User: How can a small helical protein grip a surface that mixes exposed nonpolar side chains with charges and open loops? The site is on dihydrofolate reductase from Propionibacterium freudenreichii, and the binder has 77 residues.

Target: MSRTTEEQMMTDASASHDNAPKRVLRDEDAPGVVAIAVVATNGVIGDGHDQPFKFPEDWARFKRVTLGHPLIMGRRTHDAMGLLTGRTNIVVSRTPQAVTWPDQAPEGSHGIAVSSIEEALAVASGLDQRIYVIGGGQIYKAAWDWLTDLDITAVHEPADGSVTFPEISAQDWSQTSSEPHGEFDFVHYARISAPRPLPPATGDAVADH

Starting binder: MKEYEKEFKKDAKNMADKTLKGLPPKEKVKVLMKNKADVFGPGITDDEALEWLKKVFPDDEELLKLVEEYIEEEKKQ

Predicted starting complex, target first:
Amino acid sequence: MSRTTEEQMMTDASASHDNAPKRVLRDEDAPGVVAIAVVATNGVIGDGHDQPFKFPEDWARFKRVTLGHPLIMGRRTHDAMGLLTGRTNIVVSRTPQAVTWPDQAPEGSHGIAVSSIEEALAVASGLDQRIYVIGGGQIYKAAWDWLTDLDITAVHEPADGSVTFPEISAQDWSQTSSEPHGEFDFVHYARISAPRPLPPATGDAVADH
Amino acid sequence: MKEYEKEFKKDAKNMADKTLKGLPPKEKVKVLMKNKADVFGPGITDDEALEWLKKVFPDDEELLKLVEEYIEEEKKQ
């Protein structure tokens, strides 16, 4: 664990004034199963093939908040993004042996292919207390009952497409923050009721890449 | 330059100097552009990536030339 908020404030009094801490950043080490997504006003999300919105600020934030944490994704998302560096990429596929990986990978970047969301969660929980679910639509739906948090880039425009993010019902989700950024907001939701318990951890159950 | 652009510039330079150490500049560009989604985000086009690089590295003439050459060669395929 690199730092706590109190430790950062106490140890960085002189250094942190050069890089003022951004209070809107969530505690990246806090336990949770977090769905992170870019969602249009009509609920449309990217489907791994066609990405309706391209915001460099959002992508930079995505890298920053997810760095060092396991990522759960579907095969189409993996095909669109490749191996995301500095993180363990857990790819759910009906044919995990067919998932491909790059010839070279930076240190700390890993790929693991699994056959179900339950297996992905078991692997991820063996690696870290904080797990990101990054899409696509079928993966968000499959993971839904395990999610503790939603980290939504809420875009102020509709998009064309048939793949949508699941409904964020106010009966199940409480909005805890909203940070405006012009064309979009970063909106966080916390699950109101207890999520489904994680499967038992299996950090070495699947052949590594 | 905005804060996230400064972060991108720093990360890109670190990748070129450490992760891709030992590769010729043309090969570094090929790796960057073949993996552009990790660097620039999903769905980014070659032309959009070039525009971003022009914004962040405006004075790196060799980088920009090699990226333009890469893009031109990809259009022929």

Reply: It has to cover the nonpolar patches while finding partners for the polar groups it buries. Every structure and outcome here is computed, with no experiment to confirm it. Each mutant is compared with its parent, the best design up to that point.

User: Would Tyr4Glu help or hurt the interaction?

Reply: It is predicted to hurt badly. In the parent, Tyr4 on helix 1 lies against the target's Pro56 and Glu57, while the mutant has no reliable binding arrangement. Glutamate probably covers proline poorly and brings a negative charge close to another.

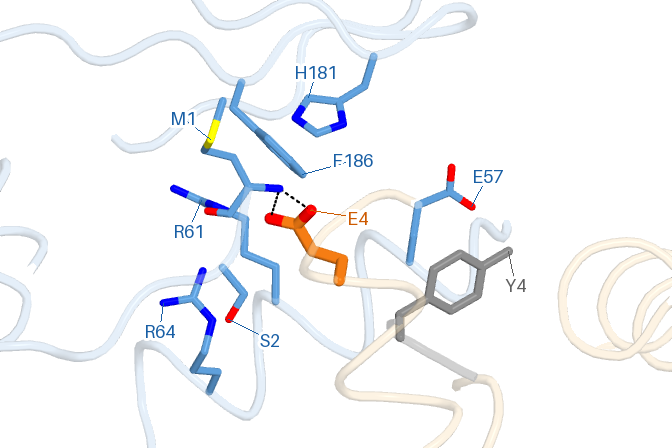
Tyr4Glu, with the old side chain gray, the new one orange and target residues blue, including Glu57, Arg61 and Arg64. The close-ups each come from a single predicted structure, whose polar contacts are dashed; a bond that most other predictions lack is treated as absent in the text.

User: After Val39Thr, does the binder hold on more or less avidly?

Reply: Far less avidly, the prediction says. Val39 on helix 2 only grazes the target's Trp59, yet with threonine no convincing complex forms. The two are similar in shape, so the new hydroxyl may be unwelcome in a nonpolar spot.

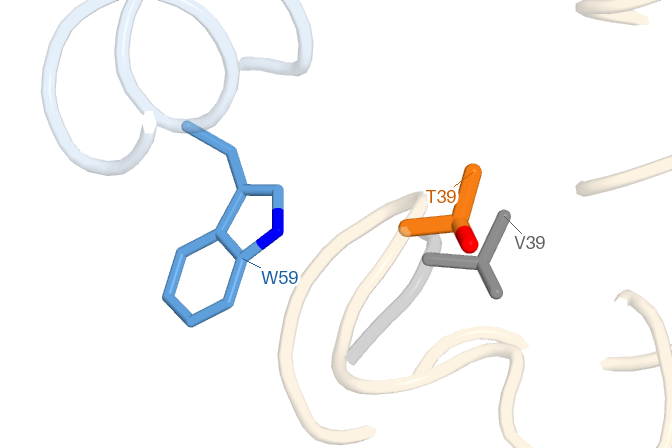
Val39Thr beside the target's Trp59.

User: Is Lys13Glu expected to enhance or reduce affinity?

Reply: It is expected to enhance it, and this mutant becomes the parent. Neither side chain at this helix 1 position keeps contact with the target, so the charge reversal presumably acts indirectly. The binder shifts, bringing its Phe8 onto the target's Pro56 and Ala60 and adding a backbone hydrogen bond between its Asp38 and the target's Lys63. Its Pro42 leaves the target's Gln51.

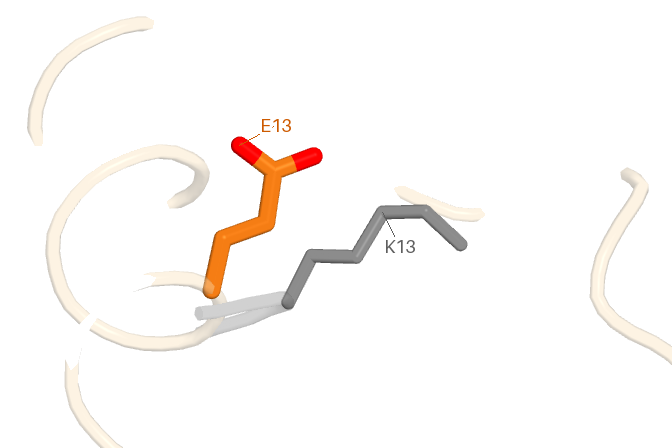
Lys13Glu, with no target residue near enough to draw.

User: How does binding shift, if at all, with Glu7Tyr and Asn35Asp together?

Reply: Predicted binding shifts sharply downward. The binder's Glu7 touches the target's Ala60 and forms a salt bridge with Arg64, whereas tyrosine merely rests against that arginine. Aspartate loses the binder's faint Asn35 contacts with the target's Leu83 and Pro106. The binder also moves, taking Tyr4 and Phe8 off the target's Pro56. The lost charge pair is a plausible cause, but either mutation could be responsible.

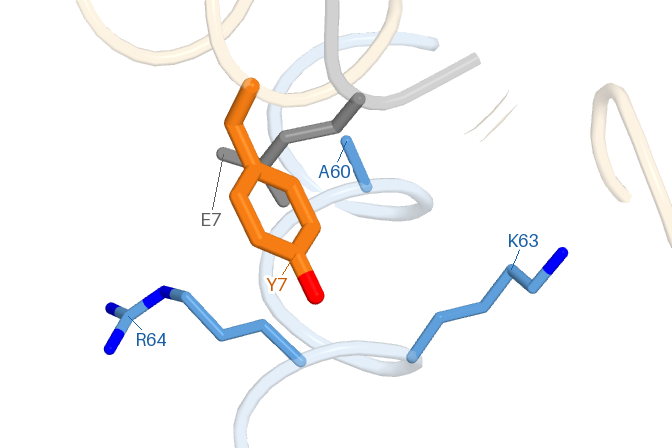
Glu7Tyr near the target's Ala60, Lys63 and Arg64.

User: Would Leu20Ala with Ile71Val help or hurt?

Reply: The pair is predicted to help greatly, and both carry forward in the new parent. Neither position, on helices 1 and 4, steadily touches the target before or after. Elsewhere, the binder's Lys18 reaches the target's Glu107, Asn35 hydrogen-bonds to the target's Gln104 backbone, and the Val39 backbone bonds to the target's Lys63. The binder's Asp38 gives up salt bridges to the target's Lys63 and Arg87. Smaller side chains may let the helices settle differently, though neither mutation can be credited alone.

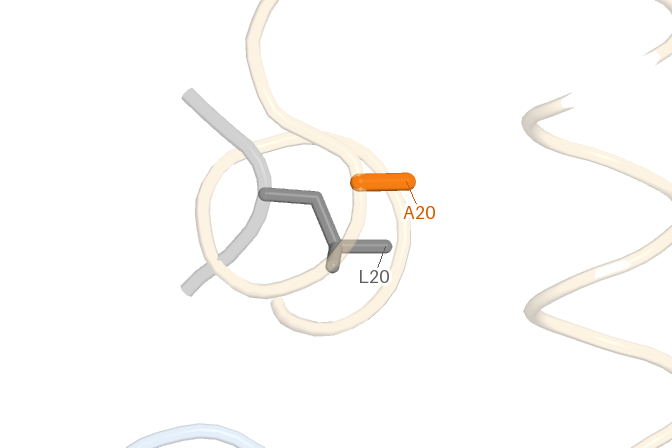
Leu20Ala, with no target residue within drawing range.

User: Does Gly41Arg make the binder more or less avid?

Reply: Much less avid, as modelled. Gly41, in the loop after helix 2, just brushes the target's Trp59. Arginine reaches both Trp59 and Lys54, but the binder's Phe8 loses that tryptophan, and its Met15 and Lys18 lose the target's Pro106 and Glu107. The loop may need glycine's small size or backbone freedom.

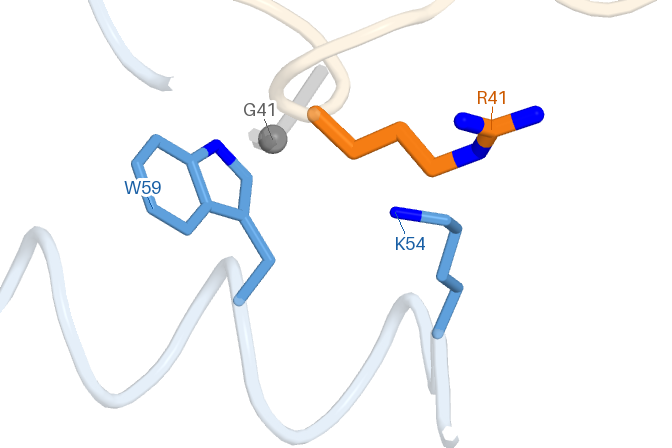
Gly41Arg beside the target's Lys54 and Trp59.

User: Should Val31Ala be affinity-enhancing or affinity-reducing?

Reply: It is expected to be reducing. Val31 on helix 2 leans on the target's Gln104, which alanine seems too short to reach. The binder's Thr19 and Asn35 also slip off the target's Pro106, suggesting that valine helps seat this target loop.

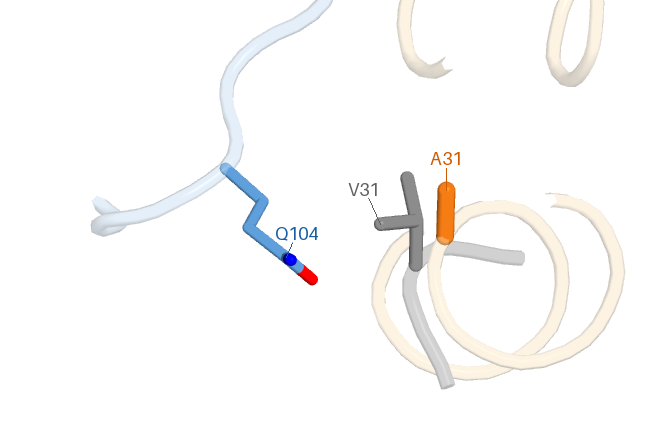
Val31Ala next to the target's Gln104.

User: Which way does binding move with Asn35Ile?

Reply: Steeply downward, by prediction. The parent's Asn35 hydrogen-bonds to the target's Gln104 backbone and sits against Pro106. Isoleucine has no polar side-chain group and keeps neither contact. The binder's Lys18, Thr19 and Val31 lose contacts with the same loop, so the amide probably anchors a wider network.

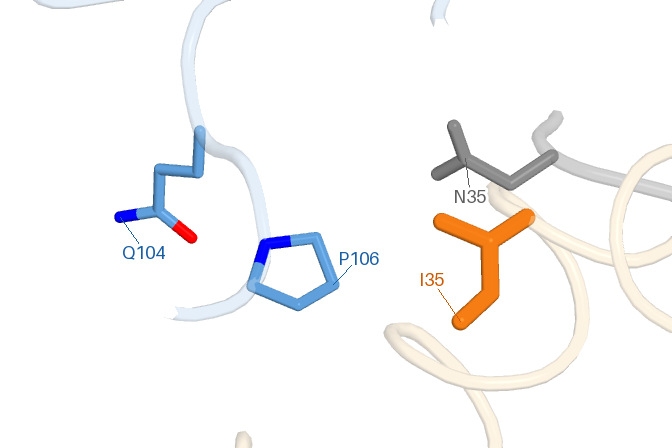
Asn35Ile near the target's Gln104 and Pro106.

User: Do Tyr4Trp and Val39Ile together help or hurt?

Reply: They are predicted to hurt. Tryptophan keeps tyrosine's contacts with the target's Pro56 and Glu57 and adds Ala60. Isoleucine keeps valine's backbone hydrogen bonds to the target's Trp59 and Lys63. The binder's Ala37 does lose the target's Met81, perhaps through crowding, but the contacts don't single out either mutation.

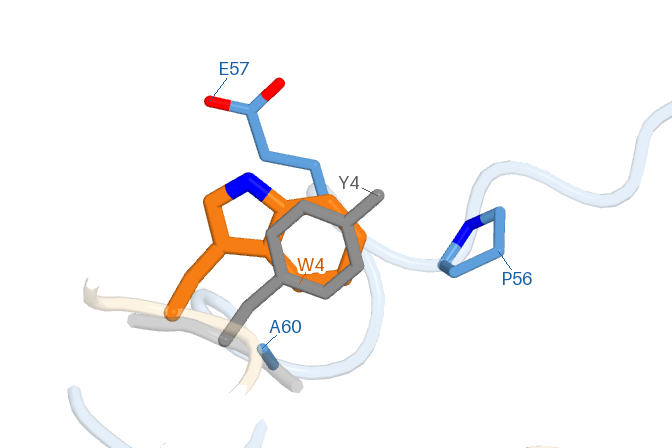
Tyr4Trp by the target's Pro56, Glu57 and Ala60.

User: With Phe8Leu and Asn35Val, is binding more or less avid?

Reply: Far less avid in the prediction. The binder's Phe8 spans the target's Pro56, Trp59 and Ala60, while leucine reaches only Ala60. Valine, like isoleucine, loses the Asn35 contacts with the target's Gln104 and Pro106. Two patches suffer at once, so the blame cannot be divided.

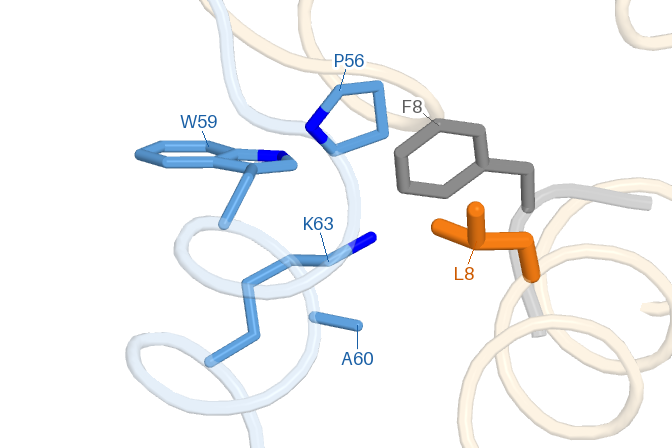
Phe8Leu near the target's Pro56, Trp59, Ala60 and Lys63.

User: Is Thr19Val plus Gly43Ala expected to raise or lower affinity?

Reply: It is expected to lower it substantially. Valine still touches the target's Pro106 but lacks the hydroxyl with which the binder's Thr19 bonds to the target's Glu107 backbone. Alanine keeps the backbone bond from the binder's Gly43 to the target's Lys54 and adds contact with Gln51. The missing hydroxyl could explain the drop, as could a stiffer binder loop.

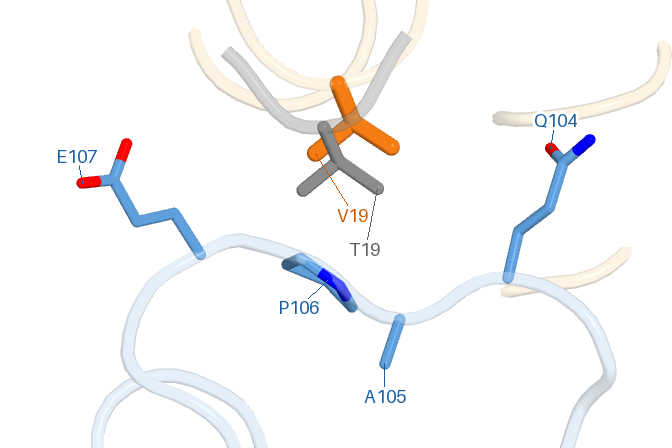
Thr19Val beside the target's Gln104, Ala105, Pro106 and Glu107.

User: How does binding respond to Phe8Met alone?

Reply: Computed binding falls steeply. Of phenylalanine's three target partners, methionine retains Pro56 and loses Trp59 and Ala60. The binder's Val39 also loses its backbone bond to the target's Lys63. Taken with the leucine mutant, this suggests that the patch needs a broad, flat ring as well as nonpolar character.

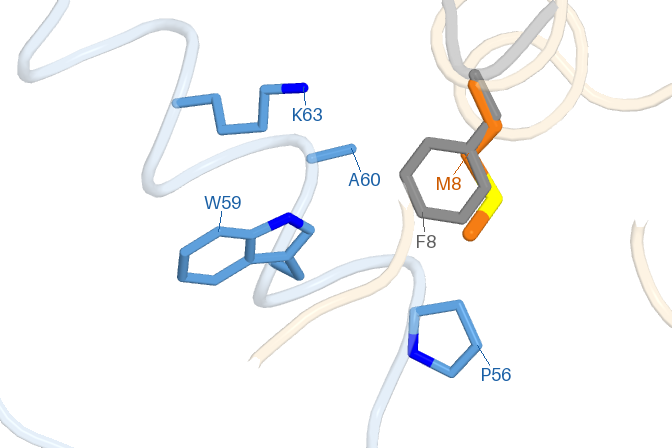
Phe8Met near the target's Pro56, Trp59, Ala60 and Lys63.

User: Would Gly41Phe help or hurt?

Reply: It is predicted to hurt severely. Where glycine skims the target's Trp59, phenylalanine presses against both Trp59 and Pro56. However, the binder shifts and loses the same Phe8, Met15 and Lys18 contacts as with arginine. The local gain seems to cost the overall fit.

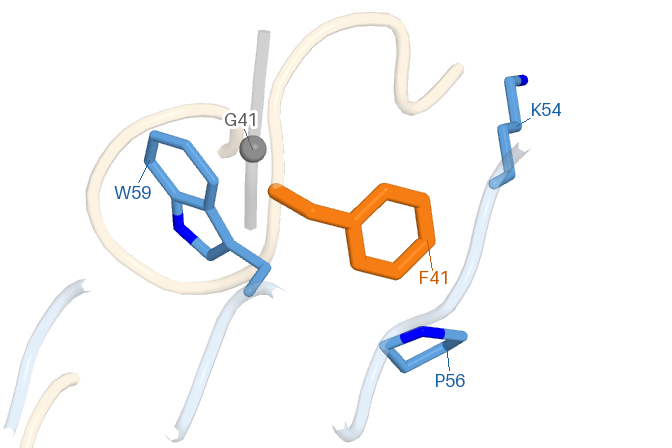
Gly41Phe by the target's Lys54, Pro56 and Trp59.

User: After Thr19Leu and Val39Trp, does the binder attach more or less avidly?

Reply: Much less avidly, it is predicted, and no dependable complex emerges. In the parent, Thr19 holds the target's Pro106 and Glu107, and the Val39 backbone bonds to the target's Trp59 and Lys63. Leucine removes a hydroxyl and tryptophan adds considerable bulk, either of which might disrupt the fit.

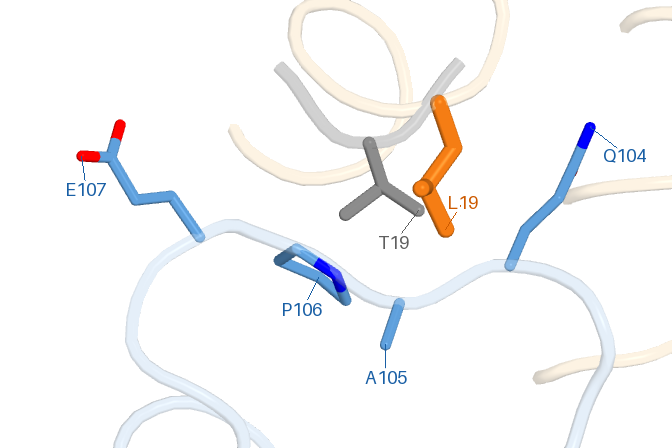
Thr19Leu near the target's Gln104, Ala105, Pro106 and Glu107.

User: Are Asn35Asp and Ala37Gly together enhancing or reducing?

Reply: They are expected to reduce affinity. Aspartate loses asparagine's contacts with the target's Gln104 and Pro106, plausibly because it cannot donate a hydrogen bond. Glycine loses alanine's contact with the target's Met81 and only brushes Trp59, and it may also loosen helix 2. Their separate effects are unknown.

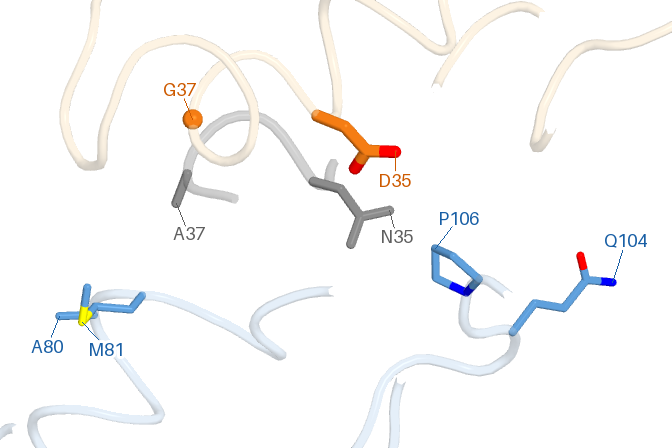
Asn35Asp and Ala37Gly with the target's Ala80, Met81, Gln104 and Pro106.

User: Where does binding go with Gly41Glu?

Reply: Far downward, according to the prediction. Glutamate adds only glancing contacts with the target's Lys54 and Pro56 to glycine's light touch on Trp59. The binder's Met15, Val31 and Asn35 lose contacts with the target's Pro106 and Gln104. Positive, aromatic and negative replacements all fare badly, which points to size or backbone shape more than charge.

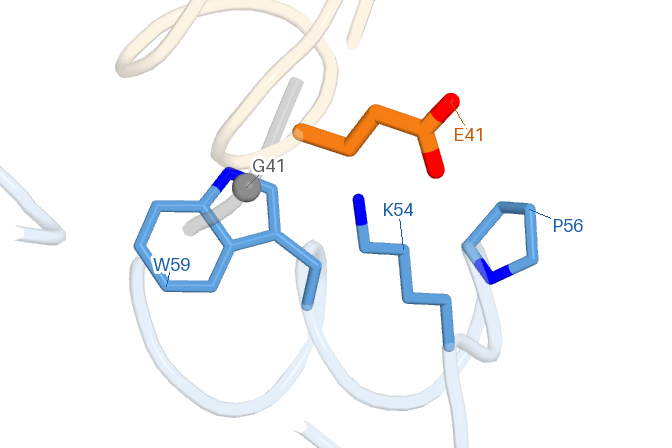
Gly41Glu beside the target's Lys54, Pro56 and Trp59.

User: Which design is best overall?

Reply: The one carrying Lys13Glu, Leu20Ala and Ile71Val. It is predicted to bind far better than the start, with a confidently modelled interface, although none of those three residues steadily touches the target.

Final binder: MKEYEKEFKKDAENMADKTAKGLPPKEKVKVLMKNKADVFGPGITDDEALEWLKKVFPDDEELLKLVEEYVEEEKKQ

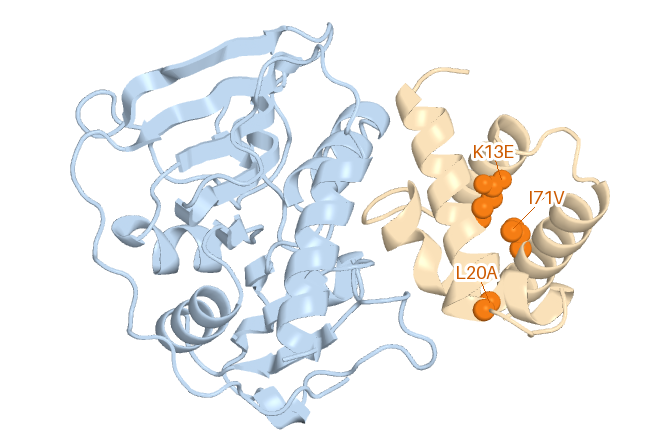
The final complex, with the target pale blue, the binder pale orange and side chains that differ from the start as orange spheres.

User: What does this target want from a binder?

Reply: The predictions favor aromatic cover for the target's Pro56, Trp59 and Ala60 patch, supplied by the binder's Tyr4 and Phe8, with Trp52 also against the proline. Around it, the binder's acidic Glu7, Asp11 and Glu48 pair with the target's Arg64, Lys63 and Lys54, respectively.

At the target loop from Gln104 to Glu107, they favor hydrogen-bond donors, the binder's Asn35 amide and probably its Thr19 hydroxyl, supported by Val31, Met15 and Lys18. In the center, the binder's Asp38 and Val39 backbones bond to the target's Trp59 and Lys63, its Asp38 also bonds to the target's Thr85, and its compact Ala37 and Pro42 meet the target's Met81.

On the binder, the predictions argue against glutamate at position 4, losing the ring at 8, shrinking 31, replacing the amide at 35, polarity at 39 and large side chains at 41. They favor preserving this contact layer while exploring positions away from it, which may change how well the whole binder sits.